Designing a nanobody against a DUF861 domain-containing protein

The target is a DUF861 domain-containing protein from Rhodobacterales: MAARFFALDPHGPQGGIQPGSSIDIANVLSGTPNERSASFASLGARFDVGIFVSDAYEERIDDYPVFEVMVILDGHATAESDDGVVTALEPGRVYLLEPGWSGTWRQSEAVRKFTVVFQP

The starting nanobody, numbered sequentially along its chain, is: QVQLVETGGGLVQPGGSLKLSCAASGSSVRPYYMGWYRQAPGKQRELVATMNFMGFTGSEDSVKGRFTISRDNAKNTVYLQMNSLKPEDTAVYYCNADRGYGKGGDYWGQGTQVTVSS

Nothing here is measured at the bench; every structure and outcome is a computed prediction.

Is Y101P/K103R bad news for binding? No, the prediction is neutral, so the starting design remains the current lead. In CDR3, Y101 rests against target P99 and G100, whereas proline meets target P120 instead. K103 only grazes target D63, while arginine forms a salt bridge with it. The substitutions may offset each other, or neither may matter much.

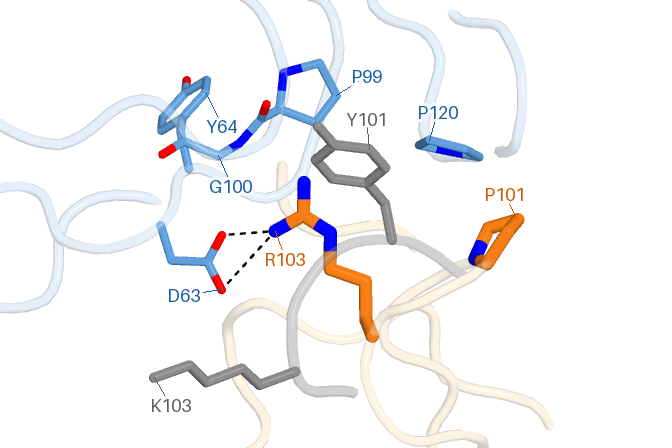
Y101P/K103R near target D63, P99, G100 and P120, with old side chains in gray, new ones in orange and target residues in blue. Only one of the repeated predictions is pictured each time, with dashes for its possible hydrogen bonds; the text follows the consensus of the predictions, so the two can differ.

Is it true that P31T/D98Q would leave binding unaffected? No, predicted binding rises, and this mutant becomes the current lead. In CDR1, threonine keeps proline's packing against target P65 and its backbone hydrogen bond to target Q119. In CDR3, glutamine replaces a salt bridge to target R46 with a hydrogen bond, while binder F53 gains contact with target S22. These modest shifts do not clearly explain the gain, and neither substitution can take sole credit.

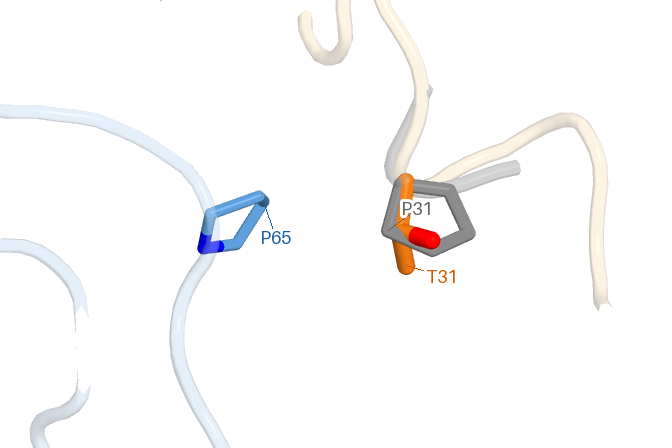
P31T beside target P65.

Would dropping F56Q from the panel mean missing a better binder? No, predicted binding declines. F56 in CDR2 lies across target strand residues S37, A38, S39 and D48. Glutamine hydrogen bonds to D48 but gives up that packing, and binder F53 loses touch with target S22. A flat ring probably covers this surface better than a flexible chain does.

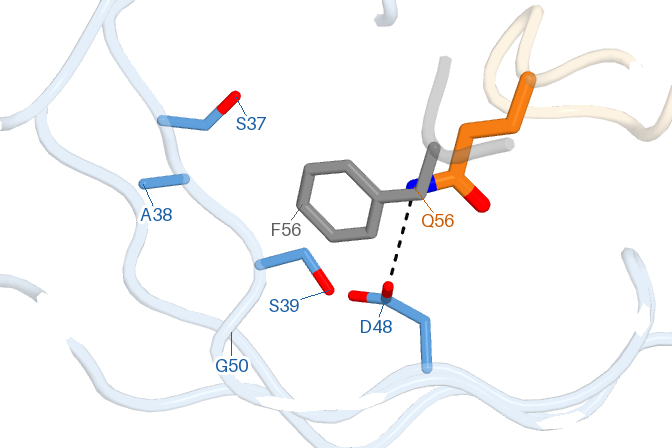
F56Q beside target S37, A38, S39 and D48.

Does R30S/Y101F compromise recognition of the target? Yes, predicted recognition is severely compromised, and no reliable bound arrangement emerges. In the current lead, R30 in CDR1 hydrogen bonds to the backbone of target S22 and leans on D24, while binder Y101 bonds to the backbone of target D63 and Y64. Serine lacks arginine's reach and phenylalanine lacks tyrosine's hydroxyl. The earlier tolerance of proline at 101 points toward R30S as the cause, without proving it.

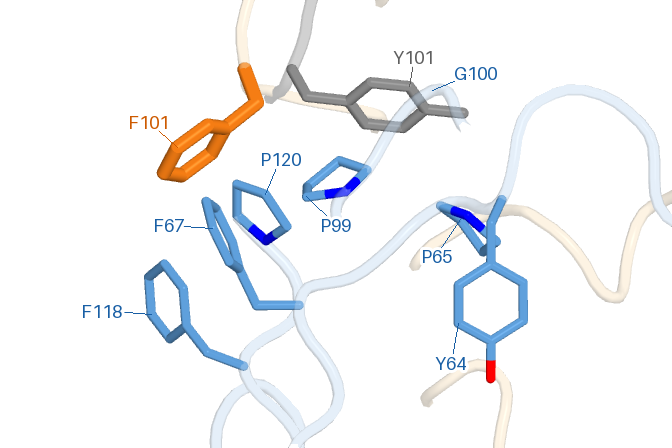
Y101F among target Y64, P65, P99, G100 and P120.

Relative to the current lead, would M54K/G58A be expected to raise or lower binding? Raise it, most likely, and both CDR2 substitutions carry forward. M54 sits against target F52 and V117. Lysine keeps the V117 contact and adds a salt bridge to target E68 and a hydrogen bond to target Y64, despite the like charge of target K113 nearby. Its greasy stem and charged tip seem suited to this mixed site. A58 may also help, settling against target G44 where glycine only brushes A45.

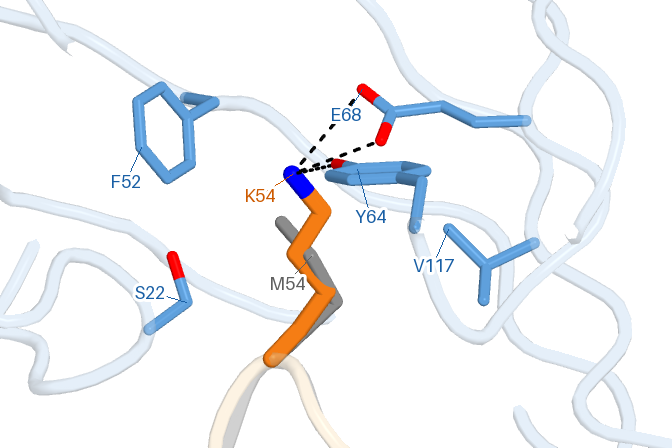
M54K among target F52, Y64, E68 and V117.

Does the N52T/T57L mutant outperform the current lead at binding? No, it is predicted to underperform badly, and it cannot be placed on the target with confidence. N52 in CDR2 nestles against target A45 and hydrogen bonds to its backbone, whereas T57 hardly reaches target S42 and A45. The shorter, branched threonine at 52 may be unable to make that bond, though the leucine could also contribute.

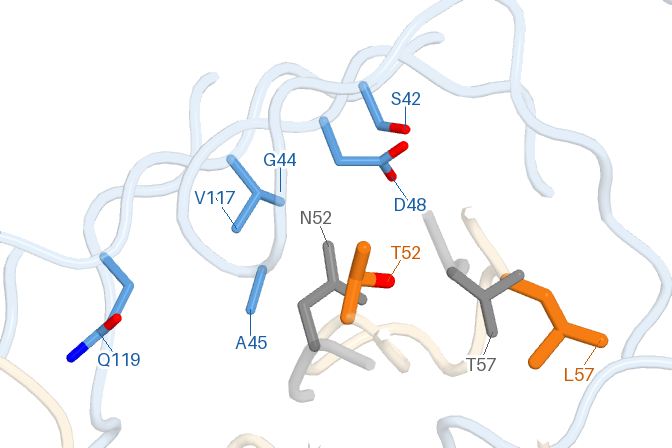
N52T/T57L near target S42, G44, A45 and D48.

Is Y33F/R99G bad news for binding? Yes, predicted binding suffers. In CDR1, phenylalanine still lies against target A45, R46 and Q119, but without the hydroxyl it loses the hydrogen bond to the backbone of target G44. In CDR3, glycine removes the salt bridge to target D63, and neighboring binder G100 loses its backbone bond to target P120. Any of these lost polar links could account for the decline.

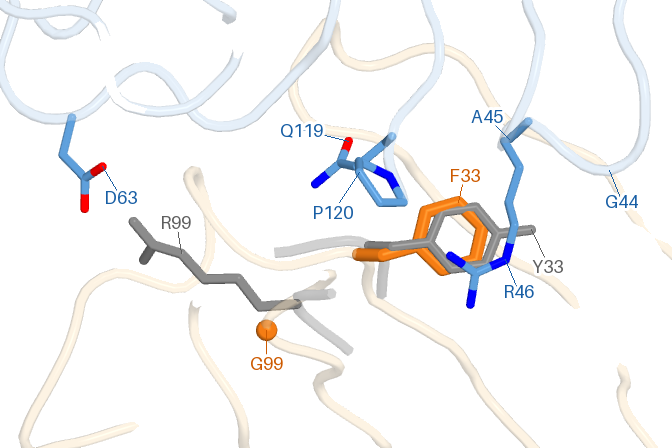
Y33F/R99G near target G44, R46, D63 and Q119.

Is it true that Y33N/K54R would leave binding unaffected? No, predicted binding drops sharply, leaving no trustworthy model of the complex. Asparagine is probably too small to replace Y33, whose ring spans target G44, A45, R46 and Q119. Arginine keeps the charge that pairs K54 with target E68, but has a bulkier tip. Their effects cannot be separated here.

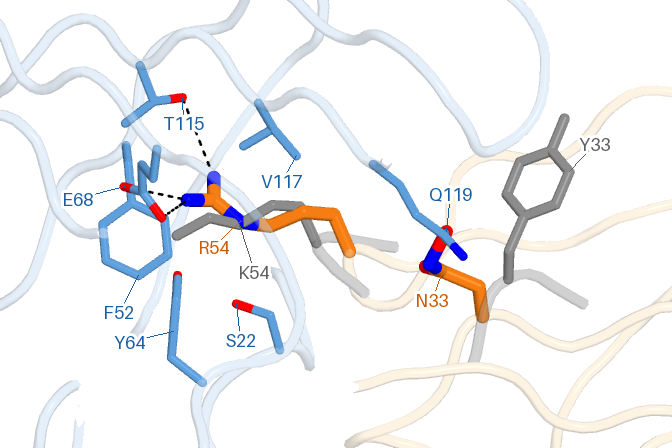
Y33N/K54R near target Y64, E68, V117 and Q119.

Would leaving Y32F/T57K off the panel mean missing a better binder? No, it is expected to bind less well. Y32 in CDR1 makes a backbone hydrogen bond to target Q119, which F32 only skims. Lysine at 57, like threonine, stays at the fringe of target S42 and A45. Since phenylalanine has the same backbone atoms as tyrosine, the lost bond suggests a small shift of the loop, which either substitution might cause.

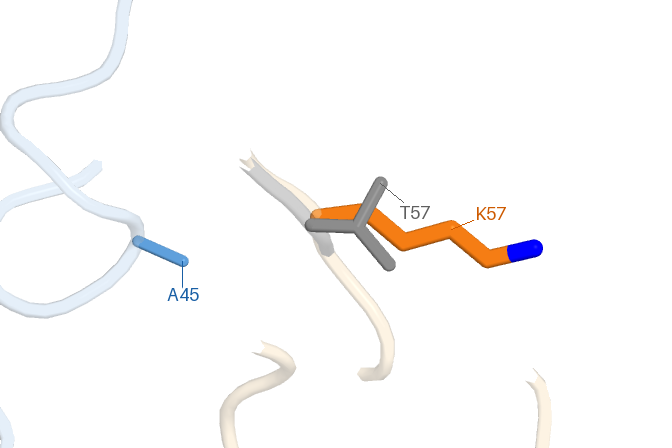
T57K beside target A45.

Does Y32H/T50S compromise recognition of the target? No, predicted recognition is about the same, and the current lead stays. Serine in CDR2 preserves threonine's hydrogen bond to the backbone of target G44, so a small hydroxyl side chain seems sufficient. H32 loses the backbone bond to target Q119, while binder R99 gains a bond to the backbone of target D63. Losing the Q119 bond therefore need not be costly, and may not explain the preceding mutant on its own.

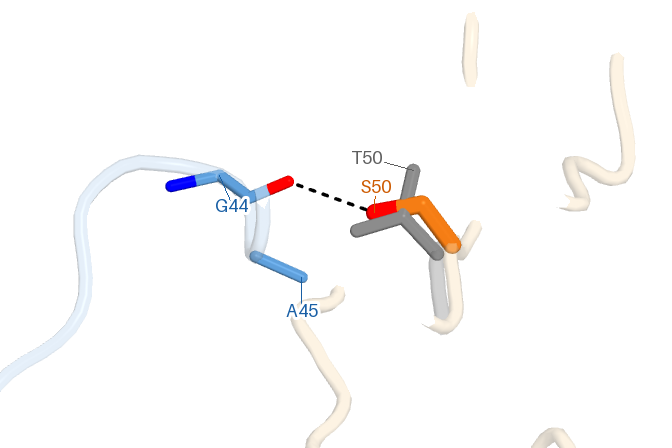
T50S beside target G44 and A45.

Compared with the current lead, would F53A/K54W be expected to raise or lower binding? Lower it, most likely. F53 in CDR2 fits among target loop residues S22, Y64, P65 and V66, and of these alanine reaches only P65. Tryptophan at 54 packs broadly, including against target F52, V66 and V117, but cannot form the salt bridge to E68. Binder Y33 and T50 also lose their bonds to target G44. The added bulk apparently does not make up for the losses.

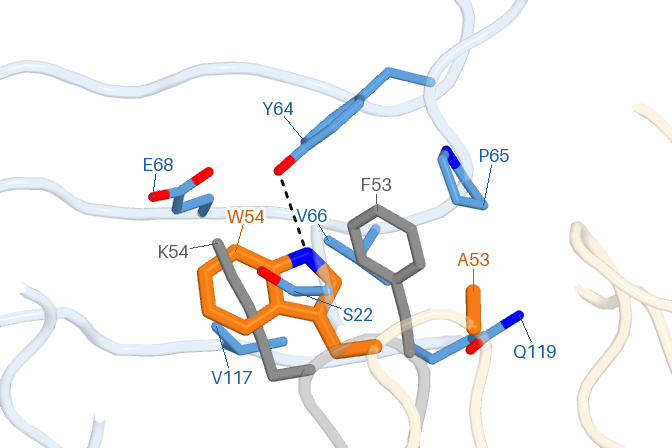
F53A/K54W among target S22, Y64, P65, V66, E68 and V117.

Does the F53I mutant outperform the current lead? No, its predicted binding is far weaker. Isoleucine still touches target Y64, P65 and V66, but loses target S22 and the backbone hydrogen bond to target Q119. Binder T31 also lets go of target P65 and Q119. This single substitution suggests that being hydrophobic is not enough at 53: the flat ring may seat both CDR2 and the adjacent CDR1.

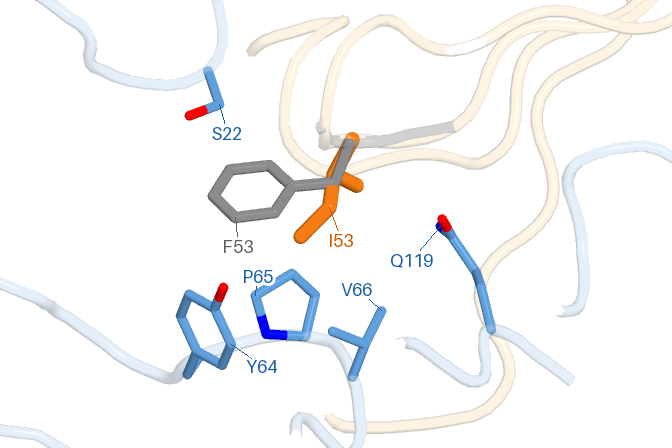
F53I among target S22, Y64, P65, V66 and Q119.

Is N52E/K54R bad news for binding? Yes, predicted binding suffers greatly. Glutamate loses asparagine's hydrogen bond to the backbone of target A45, and binder T31 and Y33 lose their bonds to target Q119 and G44, respectively. Arginine retains the salt bridge to target E68 and adds a hydrogen bond to target T115. That makes the longer, charged residue at 52 the likelier culprit, although arginine is not cleared.

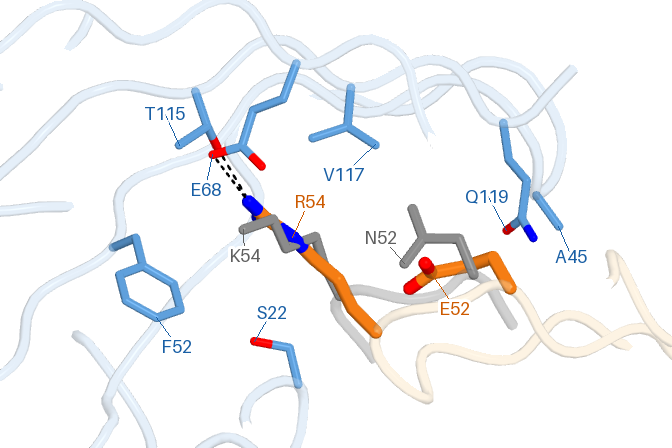
N52E/K54R near target A45, E68, T115 and Q119.

Is it true that F53E would leave binding unaffected? No, computed binding falls steeply, and the mutant finds no convincing position on the target. Glutamate puts a charge where phenylalanine packs against target S22, Y64, P65 and V66. Shedding water from a carboxylate to enter this largely nonpolar patch is probably costly, on top of losing the ring.

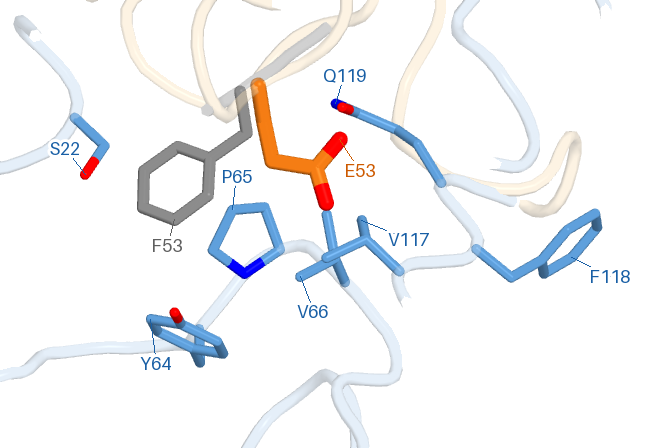
F53E laid onto the current lead's pose, near target S22, Y64, P65, V66 and Q119.

Would dropping F56H from the panel mean missing a better binder? Yes, it is predicted to bind better, and it becomes the current lead. Histidine keeps ring packing against target A38, S39 and D48 while adding hydrogen bonds to target S37 and D48. Elsewhere, binder N52 gains a bond to target D48, R99 bonds to the backbone of target D63, and Y101 meets target F67. Histidine seems to combine what phenylalanine and glutamine offer separately, a flat face and polar atoms.

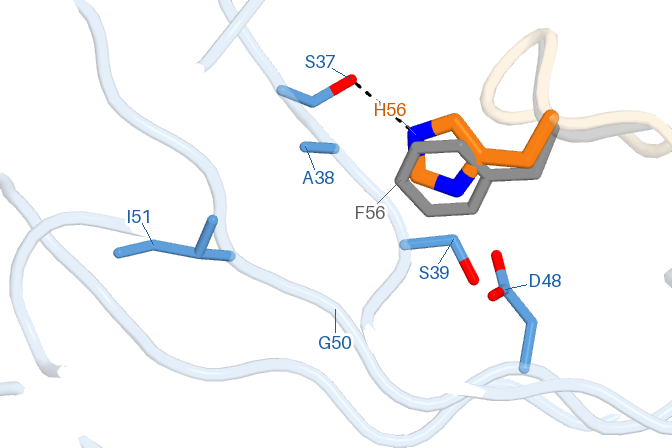
F56H beside target S37, A38, S39 and D48.

Does K54S/Q98N compromise recognition of the target? Yes, modelled recognition weakens. Serine is too short to reproduce lysine's salt bridge to target E68 or its packing against target F52 and V117. Asparagine at 98 keeps the hydrogen bond to target R46, but neighboring binder R99 loses its hold on target D63. The missing charge pairs are a plausible cause, and both substitutions may play a part.

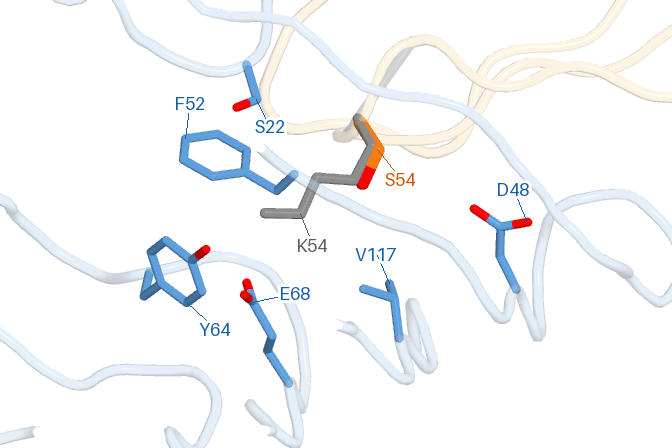
K54S near target F52, E68 and V117.

Relative to the current lead, would Y101R be expected to raise or lower binding? Neither; it would likely change little, so tyrosine stays. Y101 lies against target F67, P99 and P120, while arginine finds no lasting partner. Those contacts seem to contribute little, a reminder that a residue can touch the target without being essential.

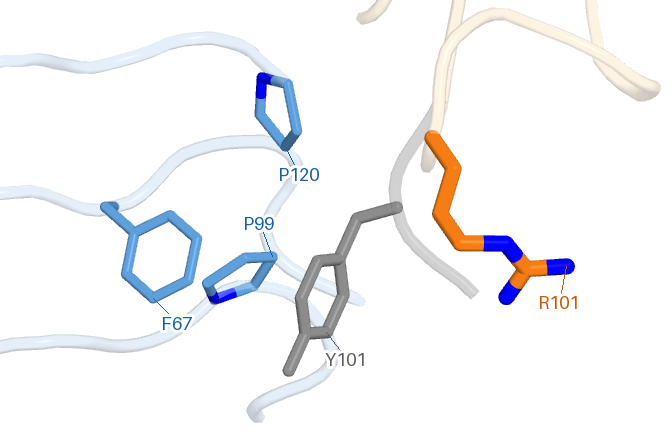
Y101R near target F67, P99 and P120.

Does the T31S/H56Q mutant outperform the current lead at binding? No, it is predicted to fall far short. Serine loses threonine's packing against target P65 and the backbone bond to target Q119. Glutamine holds on to target D48 but gives up S37, A38 and S39, and binder N52 loses its own bond to D48. This echoes F56Q, though the loosened CDR1 may share the blame.

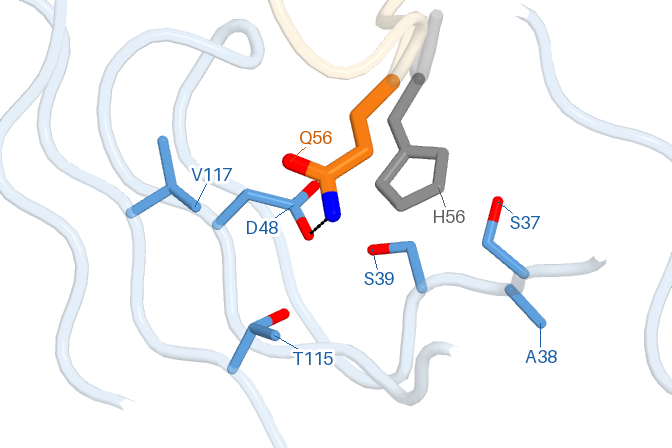
H56Q beside target S37, A38, S39 and D48.

Is Y33H/F53Y bad news for binding? Yes, predicted binding suffers. Histidine at 33 keeps tyrosine's bond to target G44 and its packing, while tyrosine at 53 keeps phenylalanine's contacts and adds a hydrogen bond to the backbone of target S22. Binder Y101 slips off target F67 and P120, but Y101R suggests those contacts are dispensable. The contacts do not explain this decline.

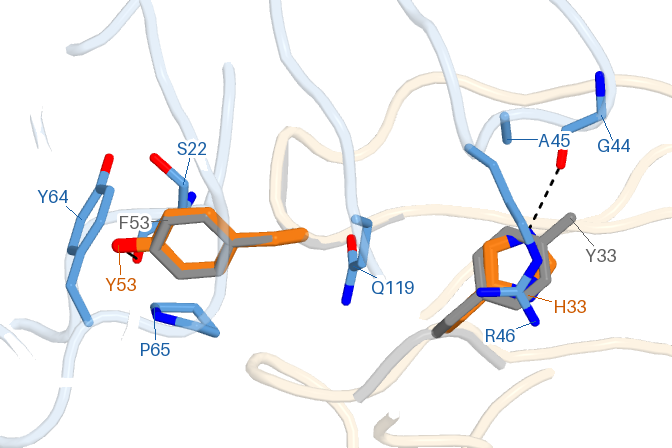
Y33H/F53Y among target S22, G44, R46, Y64, P65 and Q119.

The best design overall carries P31T/M54K/F56H/G58A/D98Q and is predicted to bind far better than the starting nanobody: QVQLVETGGGLVQPGGSLKLSCAASGSSVRTYYMGWYRQAPGKQRELVATMNFKGHTASEDSVKGRFTISRDNAKNTVYLQMNSLKPEDTAVYYCNAQRGYGKGGDYWGQGTQVTVSS

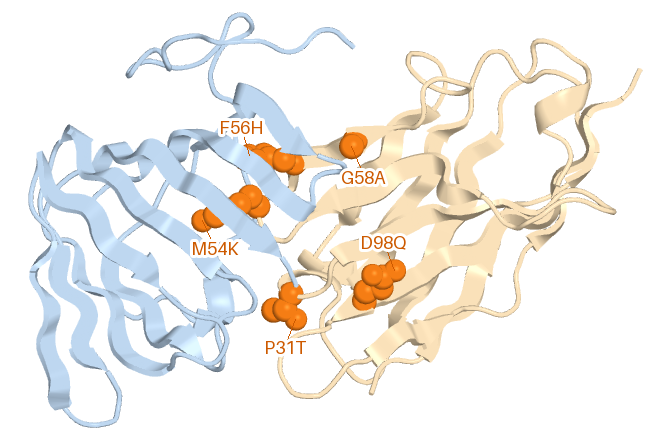
The final complex, with the target in pale blue, the binder in pale orange and the side chains that differ from the start as orange spheres.

The predictions favor an interface centered on the binder's CDR2, with the clearest evidence at positions 53 and 56. At 53 they favor phenylalanine against target S22, Y64, P65 and V66, and strongly disfavor isoleucine or glutamate. At 56 they favor histidine, a ring that both packs and hydrogen bonds around target S37 and D48, over phenylalanine, and either ring over glutamine.

Paired substitutions give less certain guidance. They support lysine at 54 to reach target E68, introduced together with alanine at 58 against target G44, and asparagine at 52 to bond with target A45 and D48. In CDR1 they favor arginine at 30 by target S22 and D24, threonine at 31 by target P65 and Q119, and tyrosine at 33 by target G44. In CDR3 they favor glutamine at 98 facing target R46 and arginine at 99 facing target D63.

Binder position 101 tolerates very different side chains, and 50 appears to accept serine as well as threonine. Elsewhere, the predictions argue against shortening the side chains at 30, 33, 54 or 99, replacing N52, or counting on extra bulk or an extra hydrogen bond to improve a site that already fits.